The binder covers a stretch of loop and the adjoining helix on its target, a zinc finger CGNR domain-containing protein. This surface is rich in lysine and arginine, with methionine and aromatic side chains among the charges. The binder is a 68-residue minibinder with two helices.

Target sequence: MNLNHVFVCGNPALDFAATLRARRSTRFEMFVTPDRLNAWYLESGVVDTIVPGEEDDVEQAKAVREAIYRLVTARRLGERFDEKSLGTLNEAARRPPATPQLTPSGRRTEATPEQALSTVARYAVELLSGPDVPLMKECGNPECTRVYIDRSRGMRRQWCGMDSCGNKIKAAAYRARKKTAPHAAAH

Starting binder: SRLRERRERVLEVRAVAEIAEEQKRVRERYKERRARGEGVSAEEQYAEAEAVFDRVTAKYERIAARLD

Computed backbone of the complex, before any changes:
Amino acid sequence: MNLNHVFVCGNPALDFAATLRARRSTRFEMFVTPDRLNAWYLESGVVDTIVPGEEDDVEQAKAVREAIYRLVTARRLGERFDEKSLGTLNEAARRPPATPQLTPSGRRTEATPEQALSTVARYAVELLSGPDVPLMKECGNPECTRVYIDRSRGMRRQWCGMDSCGNKIKAAAYRARKKTAPHAAAH
Amino acid sequence: SRLRERRERVLEVRAVAEIAEEQKRVRERYKERRARGEGVSAEEQYAEAEAVFDRVTAKYERIAARLD
């Protein structure tokens, strides 16, 4: 199992929702420790530096993540927002976010874990109320469960990534075609 | 035949390895471009990785056809 954080969904809120992997089977948790959560905030680019905050609350981050996932699912399926999930998201978004500062070398954002979580929540509010809603798509690998933004012409992209899910499914299709190829005797 | 099946398995293993290596180079290139501040899209990276898959599988399909 790959323990590295992956950023393929095309939006920070969707990448955050994807940190529980294989939701319909193994439900593999990426936020196993505060260090792994803080690594996500840094690697995602949501913040540049994490500074110590209150008692770290991985469970709070996971609760917000699950709220985002449920709201994303509801928007994708044209269903009503669940009130509990909506409340959880809005409460997190209401808290102080990370605030960018301008330096001679560009933008720099320093934040506590709590500020980073609020910033992610705000990305989810913008996503779910913005123009990218029709572009949200679940990965075509049924085991994957990532939701990503498909900006390809005609929304033809089928997987969250080639080296994760696309290769696996395309390789299986290729093997199936070889068994039915005209040069393969009725095997 | 058993010989043909063995040969096809060898070619499949080689194709998988080549795809993995070339797609790794794609990932590293896009990682470097993003580190330089380029606004590259996930769509571009995906398309390039898919092209690798298609090109390599076509290559090995032609190799297999010549050996038949």
């Amino acid at each position: 199992m790959n323990l590295n954080h992956v950023f393929v969904c095309g939006n920070p809120a969707l990448d955050f929702a994807a940190t529980l992997r294989a939701r319909r089977s193994t439900r593999f948790e990426m936020f196993v420790t505060p260090d792994r959560l803080n690594a996500w905030y840094l690697e995602s680019g949501v913040v540049d530096t994490i500074v110590p905050g209150e008692e770290d609350d991985v469970e709070q981050a996971k609760a917000v993540r699950e709220a985002i996932y449920r709201l994303v699912t509801a928007r994708r399926l044209g269903e009503r927002f669940d009130e509990k999930s909506l409340g959880t998201l809005n409460e997190a978004a209401r808290r102080p976010p990370a605030t960018p500062q301008l330096t001679p070398s560009g933008r720099r954002t320093e934040a506590t874990p709590e500020q980073a979580l609020s910033t992610v929540a705000r990305y989810a509010v913008e996503l779910l109320s913005g123009p990218d809603v029709p572009l949200m798509k679940e990965c075509g690998n049924p085991e994957c469960t990532r939701v990503y933004i498909d900006r390809s012409r005609g929304m033809r992209r089928q997987w969250c990534g080639m080296d994760s899910c696309g290769n696996k499914i395309k390789a299986a299709a290729y093997r199936a075609r070889k068994k039915t190829a005209p040069h393969a005797a009725a095997h | 035949s058993r010989l043909r099946e063995r040969r096809e398995r060898v070619l499949e293993v080689r194709a998988v390895a080549e795809i993995a290596e070339e797609q790794k180079r794609v990932r590293e290139r896009y990682k470097e471009r993003r580190a330089r501040g380029e606004g590259v899209s996930a769509e571009e990276q995906y398309a390039e990785a898919e092209a690798v898959f298609d090109r390599v599988t076509a290559k090995y399909e032609r190799i297999a056809a010549r050996l038949d």

Every structure and binding outcome here comes from computation rather than measurement. Each variant makes one replacement in the incumbent, the best design so far, and is judged against it.

The first replacement is F53L. Phe53, in the binder's second helix, rests against target Met162, Asn167, Lys170 and Ala171. The variant is predicted to underperform the incumbent. No reliable bound arrangement emerges, but leucine plausibly cannot span the loop and helix as the ring does.

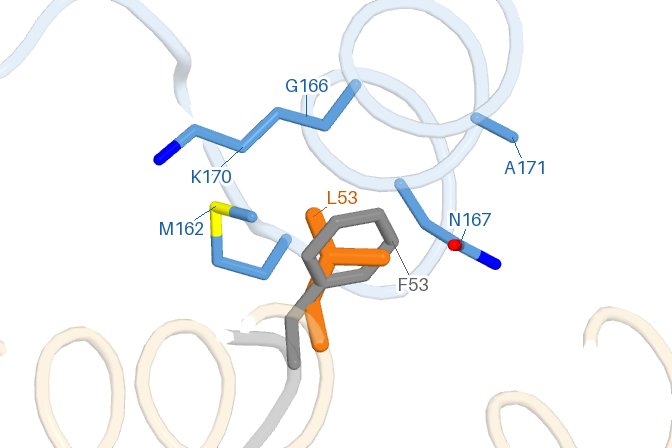
F53L is shown with target Met162, Asn167, Lys170 and Ala171, the old side chain in gray, the new in orange and target residues in blue. In every panel, a dashed line is a polar contact in that particular model; only those that persist from model to model count as bonds in the text.

E43R reverses a charge in the second helix, where Glu43 forms a salt bridge with target Arg157, hydrogen-bonds to the Arg151 backbone and touches Ser152. The complex is expected to form less readily. Its geometry is uncertain, though an arginine would probably be repelled by this basic loop.

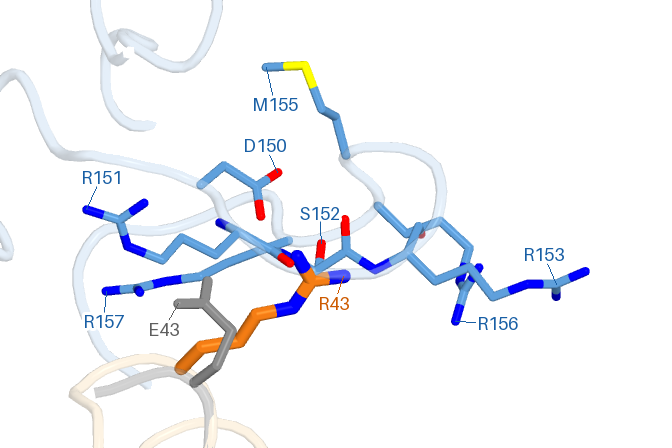
E43R is overlaid on the earlier design's pose, near target Arg151, Ser152 and Arg157.

D54I replaces Asp54, a second-helix residue paired with target Lys170. Predicted affinity goes down. The binder cannot be placed with confidence, and a likely cause is that isoleucine offers the lysine no countercharge.

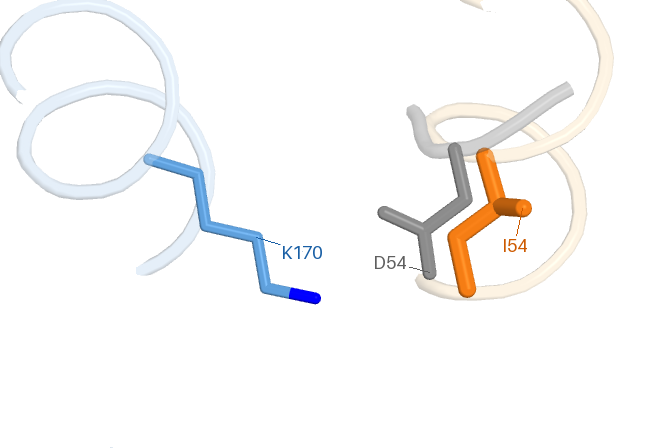
D54I is shown beside target Lys170.

E5H alters Glu5, which lies early in the first helix and has no lasting contact with the target. Engagement is predicted to be preserved. Histidine finds no steady partner either, which probably explains the tolerance, and the starting design remains the incumbent.

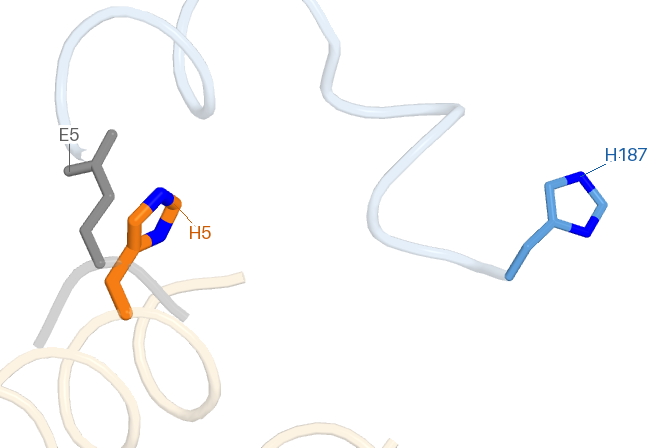
E5H is shown with target His187.

E43D shortens the binder's acid at target Arg151, Ser152 and Arg157 by one methylene group. The resulting binder is predicted to grip more firmly, and it becomes the incumbent. Asp43 keeps the Arg157 salt bridge and hydrogen-bonds to the backbone of Ser152 as well as Arg151. The shorter side chain seems to fit the loop well enough to offset the nearby negative charge of target Asp150.

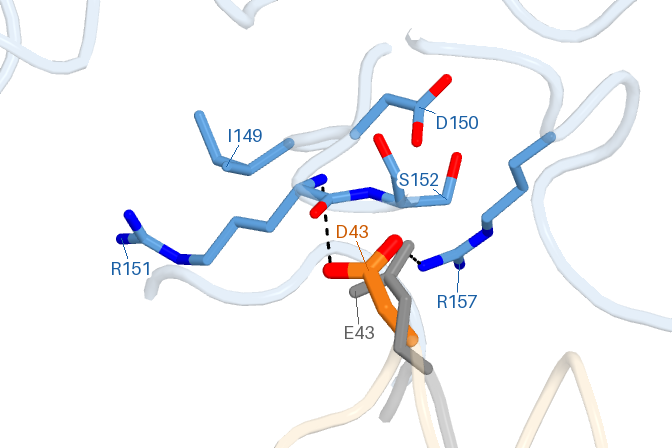
E43D is shown among target Asp150, Arg151, Ser152 and Arg157.

A65H changes Ala65, near the end of the second helix and without a stable target partner. The variant matches the incumbent in the prediction and is not retained. His65 also makes no persistent contact, so its extra bulk apparently matters little.

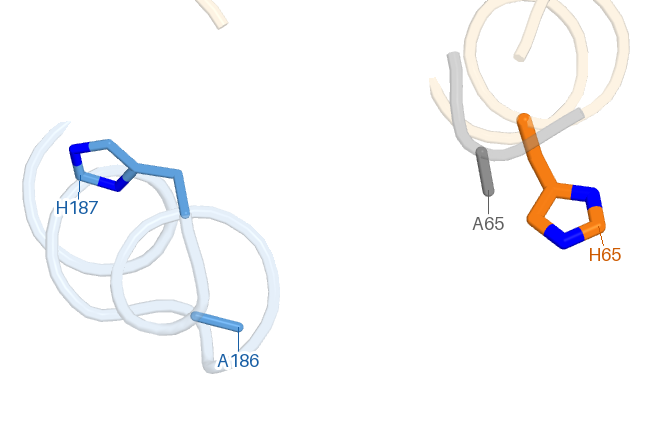
A65H is shown with target Ala186 and His187.

Q23Y puts a ring in the first helix, where Gln23 hydrogen-bonds to target Asn167. The complex is predicted to form less readily. Tyr23 lies against target Met162, Asp163 and Asn167, and binder Glu12 and Ala15 now reach target Tyr174. However, the hydrogen bond disappears, binder Glu50 loses its salt bridge to target Lys170, and binder Phe53 parts from Asn167. The added packing apparently does not repay these losses.

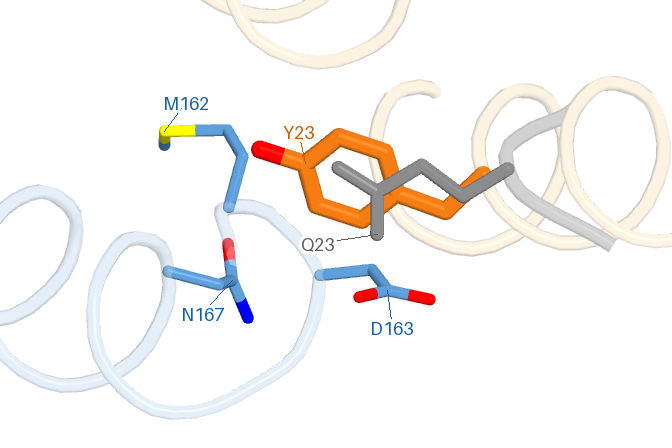
Q23Y is shown with target Met162, Asp163 and Asn167.

A42L enlarges Ala42, a second-helix residue that only grazes target Arg157. Modelled engagement is greatly enhanced, and the variant becomes the incumbent. Leu42 reaches Val8, in a loop near the target's amino terminus, while binder Glu61 gains a salt bridge to target Arg177. Leucine against valine probably buries nonpolar surface that alanine is too short to cover, and the distant ion pair may also contribute.

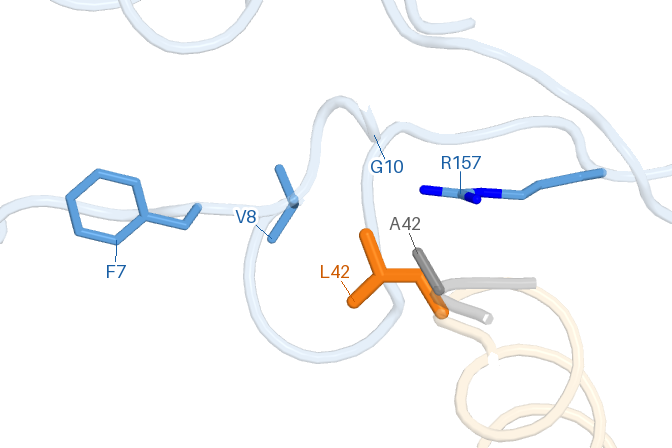
A42L is shown with target Phe7, Val8, Gly10 and Arg157.

E8I places a branched hydrocarbon in the first helix, where Glu8 brushes target Lys178. Predicted affinity falls. Ile8 makes no sustained contact, and the salt bridge from binder Glu12 to target Arg175 is lost. The cost may therefore be indirect, arising one helical turn from the replacement.

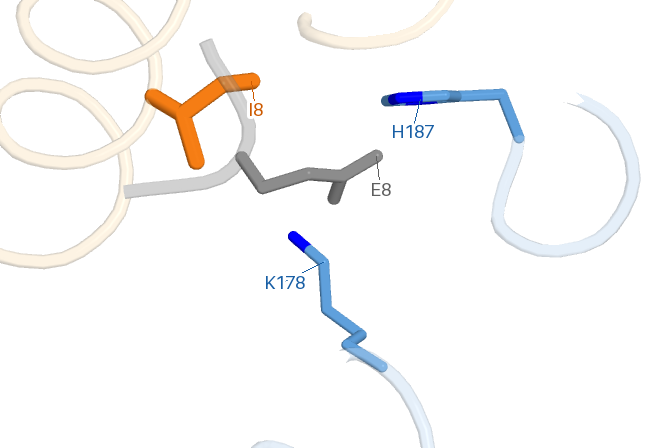
E8I is shown with target Lys178 and His187.

D43Y exchanges the aspartate held by target Arg151, Ser152 and Arg157 for an aromatic residue. This binder is predicted to grip far less firmly. It adopts a different pose, with Tyr43 against target Tyr123. Taken with the arginine and aspartate variants, this suggests that an acid here helps fix the binder on the basic loop.

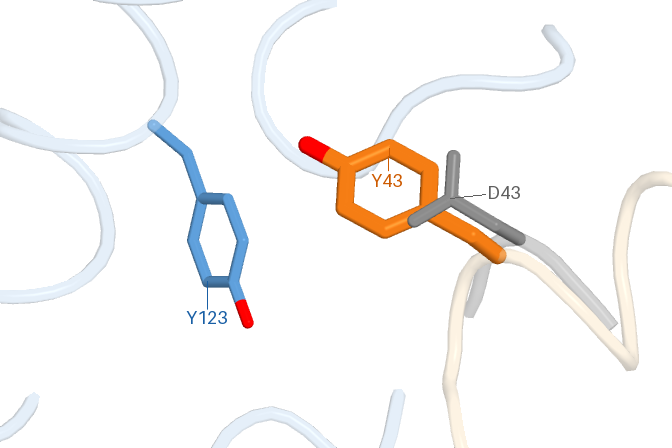
D43Y is shown with target Tyr123, the earlier binder overlaid on the variant's pose.

E50W replaces Glu50 of the second helix, which lies against target Met162 and Lys170 and pairs with the lysine's charge. The variant is predicted to underperform the incumbent by a wide margin. No dependable pose is found; the indole may be too bulky for this space, and it cannot supply the salt bridge.

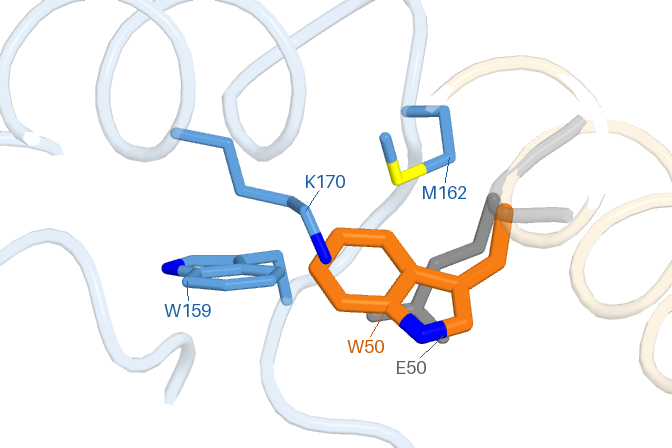
E50W is overlaid on the earlier design's pose, near target Trp159, Met162 and Lys170.

V16F changes Val16, a first-helix residue with no consistent target contact. The complex is expected to form more readily, and the replacement joins E43D and A42L in the incumbent. Phe16 settles against Ala171, Tyr174 and Arg175 on the target helix. Its ring probably crosses a gap that valine leaves open, meeting a methyl group, another ring and the arginine side chain.

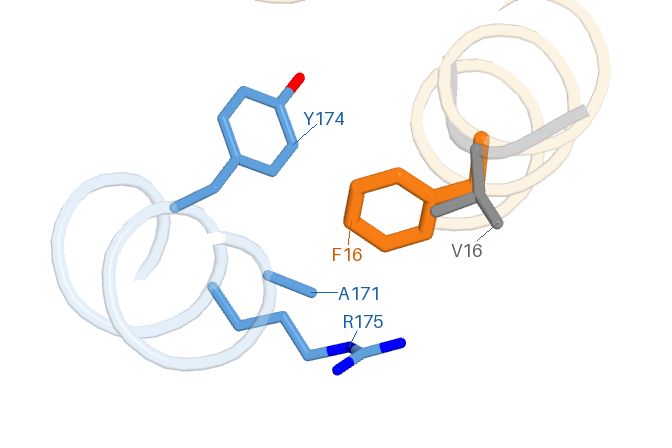
V16F is shown with target Ala171, Tyr174 and Arg175.

E50N substitutes a shorter, neutral amide for the glutamate that contacts target Met162 and Lys170. Predicted affinity stays about the same, so the incumbent keeps Glu50. Asn50 still touches Met162 and now hydrogen-bonds to Lys170. A compact polar partner for the lysine appears sufficient here, even without a charge.

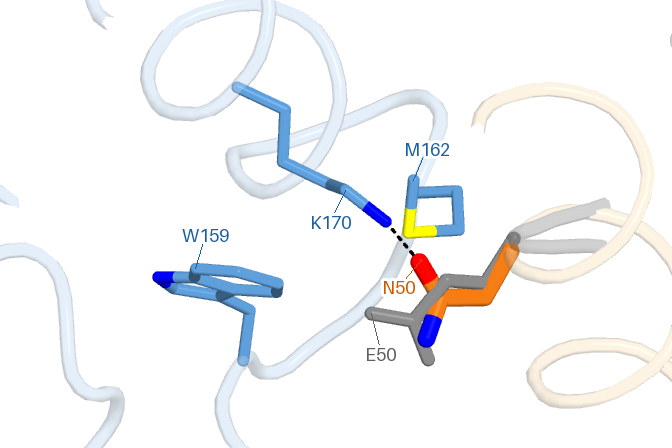
E50N is shown with target Trp159, Met162 and Lys170.

E8S trims binder Glu8, at the edge of contact with target Lys178. Engagement is expected to be preserved, and the incumbent stands. Ser8 touches the lysine just as lightly. The earlier isoleucine result thus probably reflects that residue's branching or hydrophobicity more than the missing charge.

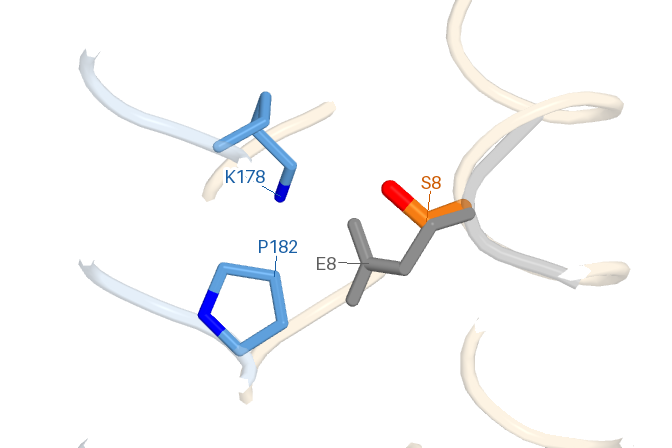
E8S is shown with target Lys178 and Pro182.

E50Y introduces a phenol ring where binder Glu50 meets target Met162 and Lys170. The resulting binder is predicted to hold the target much less firmly. Tyr50 contacts target Trp159, Gly166 and Lys170, giving up Met162 and the salt bridge. Binder Arg4 gains a hydrogen bond to the backbone of target His183, but binder Arg27 separates from target Asp163, and binder Tyr46 loses its hydrogen bond to the backbone of target Gln158. As may also be true of tryptophan, a large ring seems to disturb the surrounding interface.

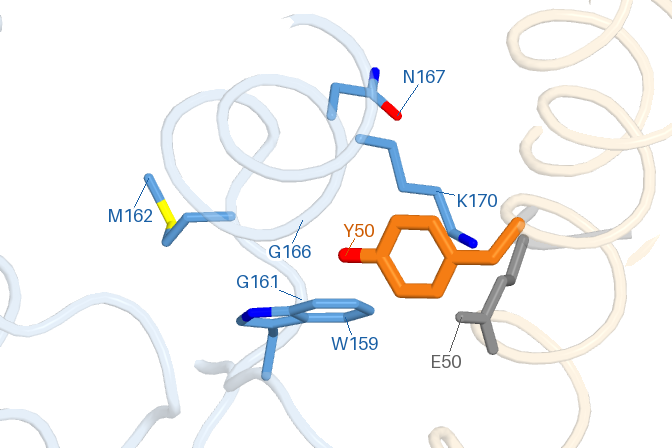
E50Y is shown with target Trp159, Met162, Gly166 and Lys170.

The best design of the series carries V16F, A42L and E43D. It is predicted to bind far better than the starting design, and its interface is modelled with confidence.

Final binder: SRLRERRERVLEVRAFAEIAEEQKRVRERYKERRARGEGVSLDEQYAEAEAVFDRVTAKYERIAARLD

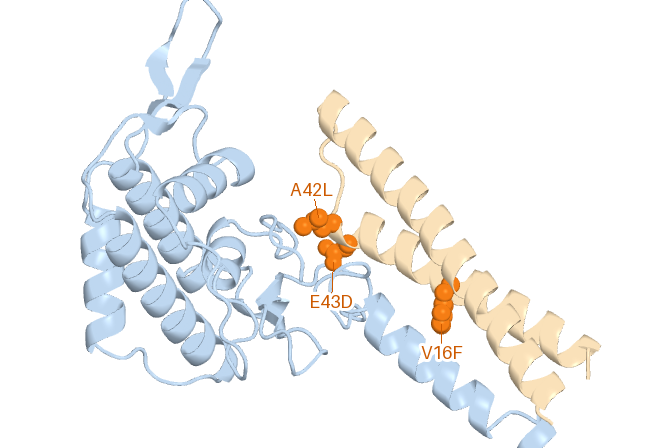
The final complex shows the target in pale blue and the binder in pale orange, with the side chains changed by V16F, A42L and E43D as orange spheres.

Against this target, the predictions favor nonpolar side chains large enough to reach their partners: binder Leu42 at target Val8, Phe16 along the target helix at Tyr174, and Phe53 between target Met162 and Ala171. They also favor an acid at binder position 43, preferably aspartate, for the target's Arg151 to Arg157 loop. Target Lys170 is best served by binder Asp54 together with a modestly sized polar residue at position 50, either glutamate or asparagine, and target Asn167 by the amide of binder Gln23. Binder Glu12, Arg27 and Glu61 add salt bridges, and Tyr46 lies along the target loop, although no variant tests these directly.

The predictions disfavor aromatic rings at binder positions 23, 43 and 50, arginine at 43, leucine at 53, and isoleucine at 8 or 54. Histidine at 5 or 65 and serine at 8 are tolerated but bring no computed gain. Added bulk is favored where it reaches uncovered nonpolar surface and leaves the existing polar contacts in place.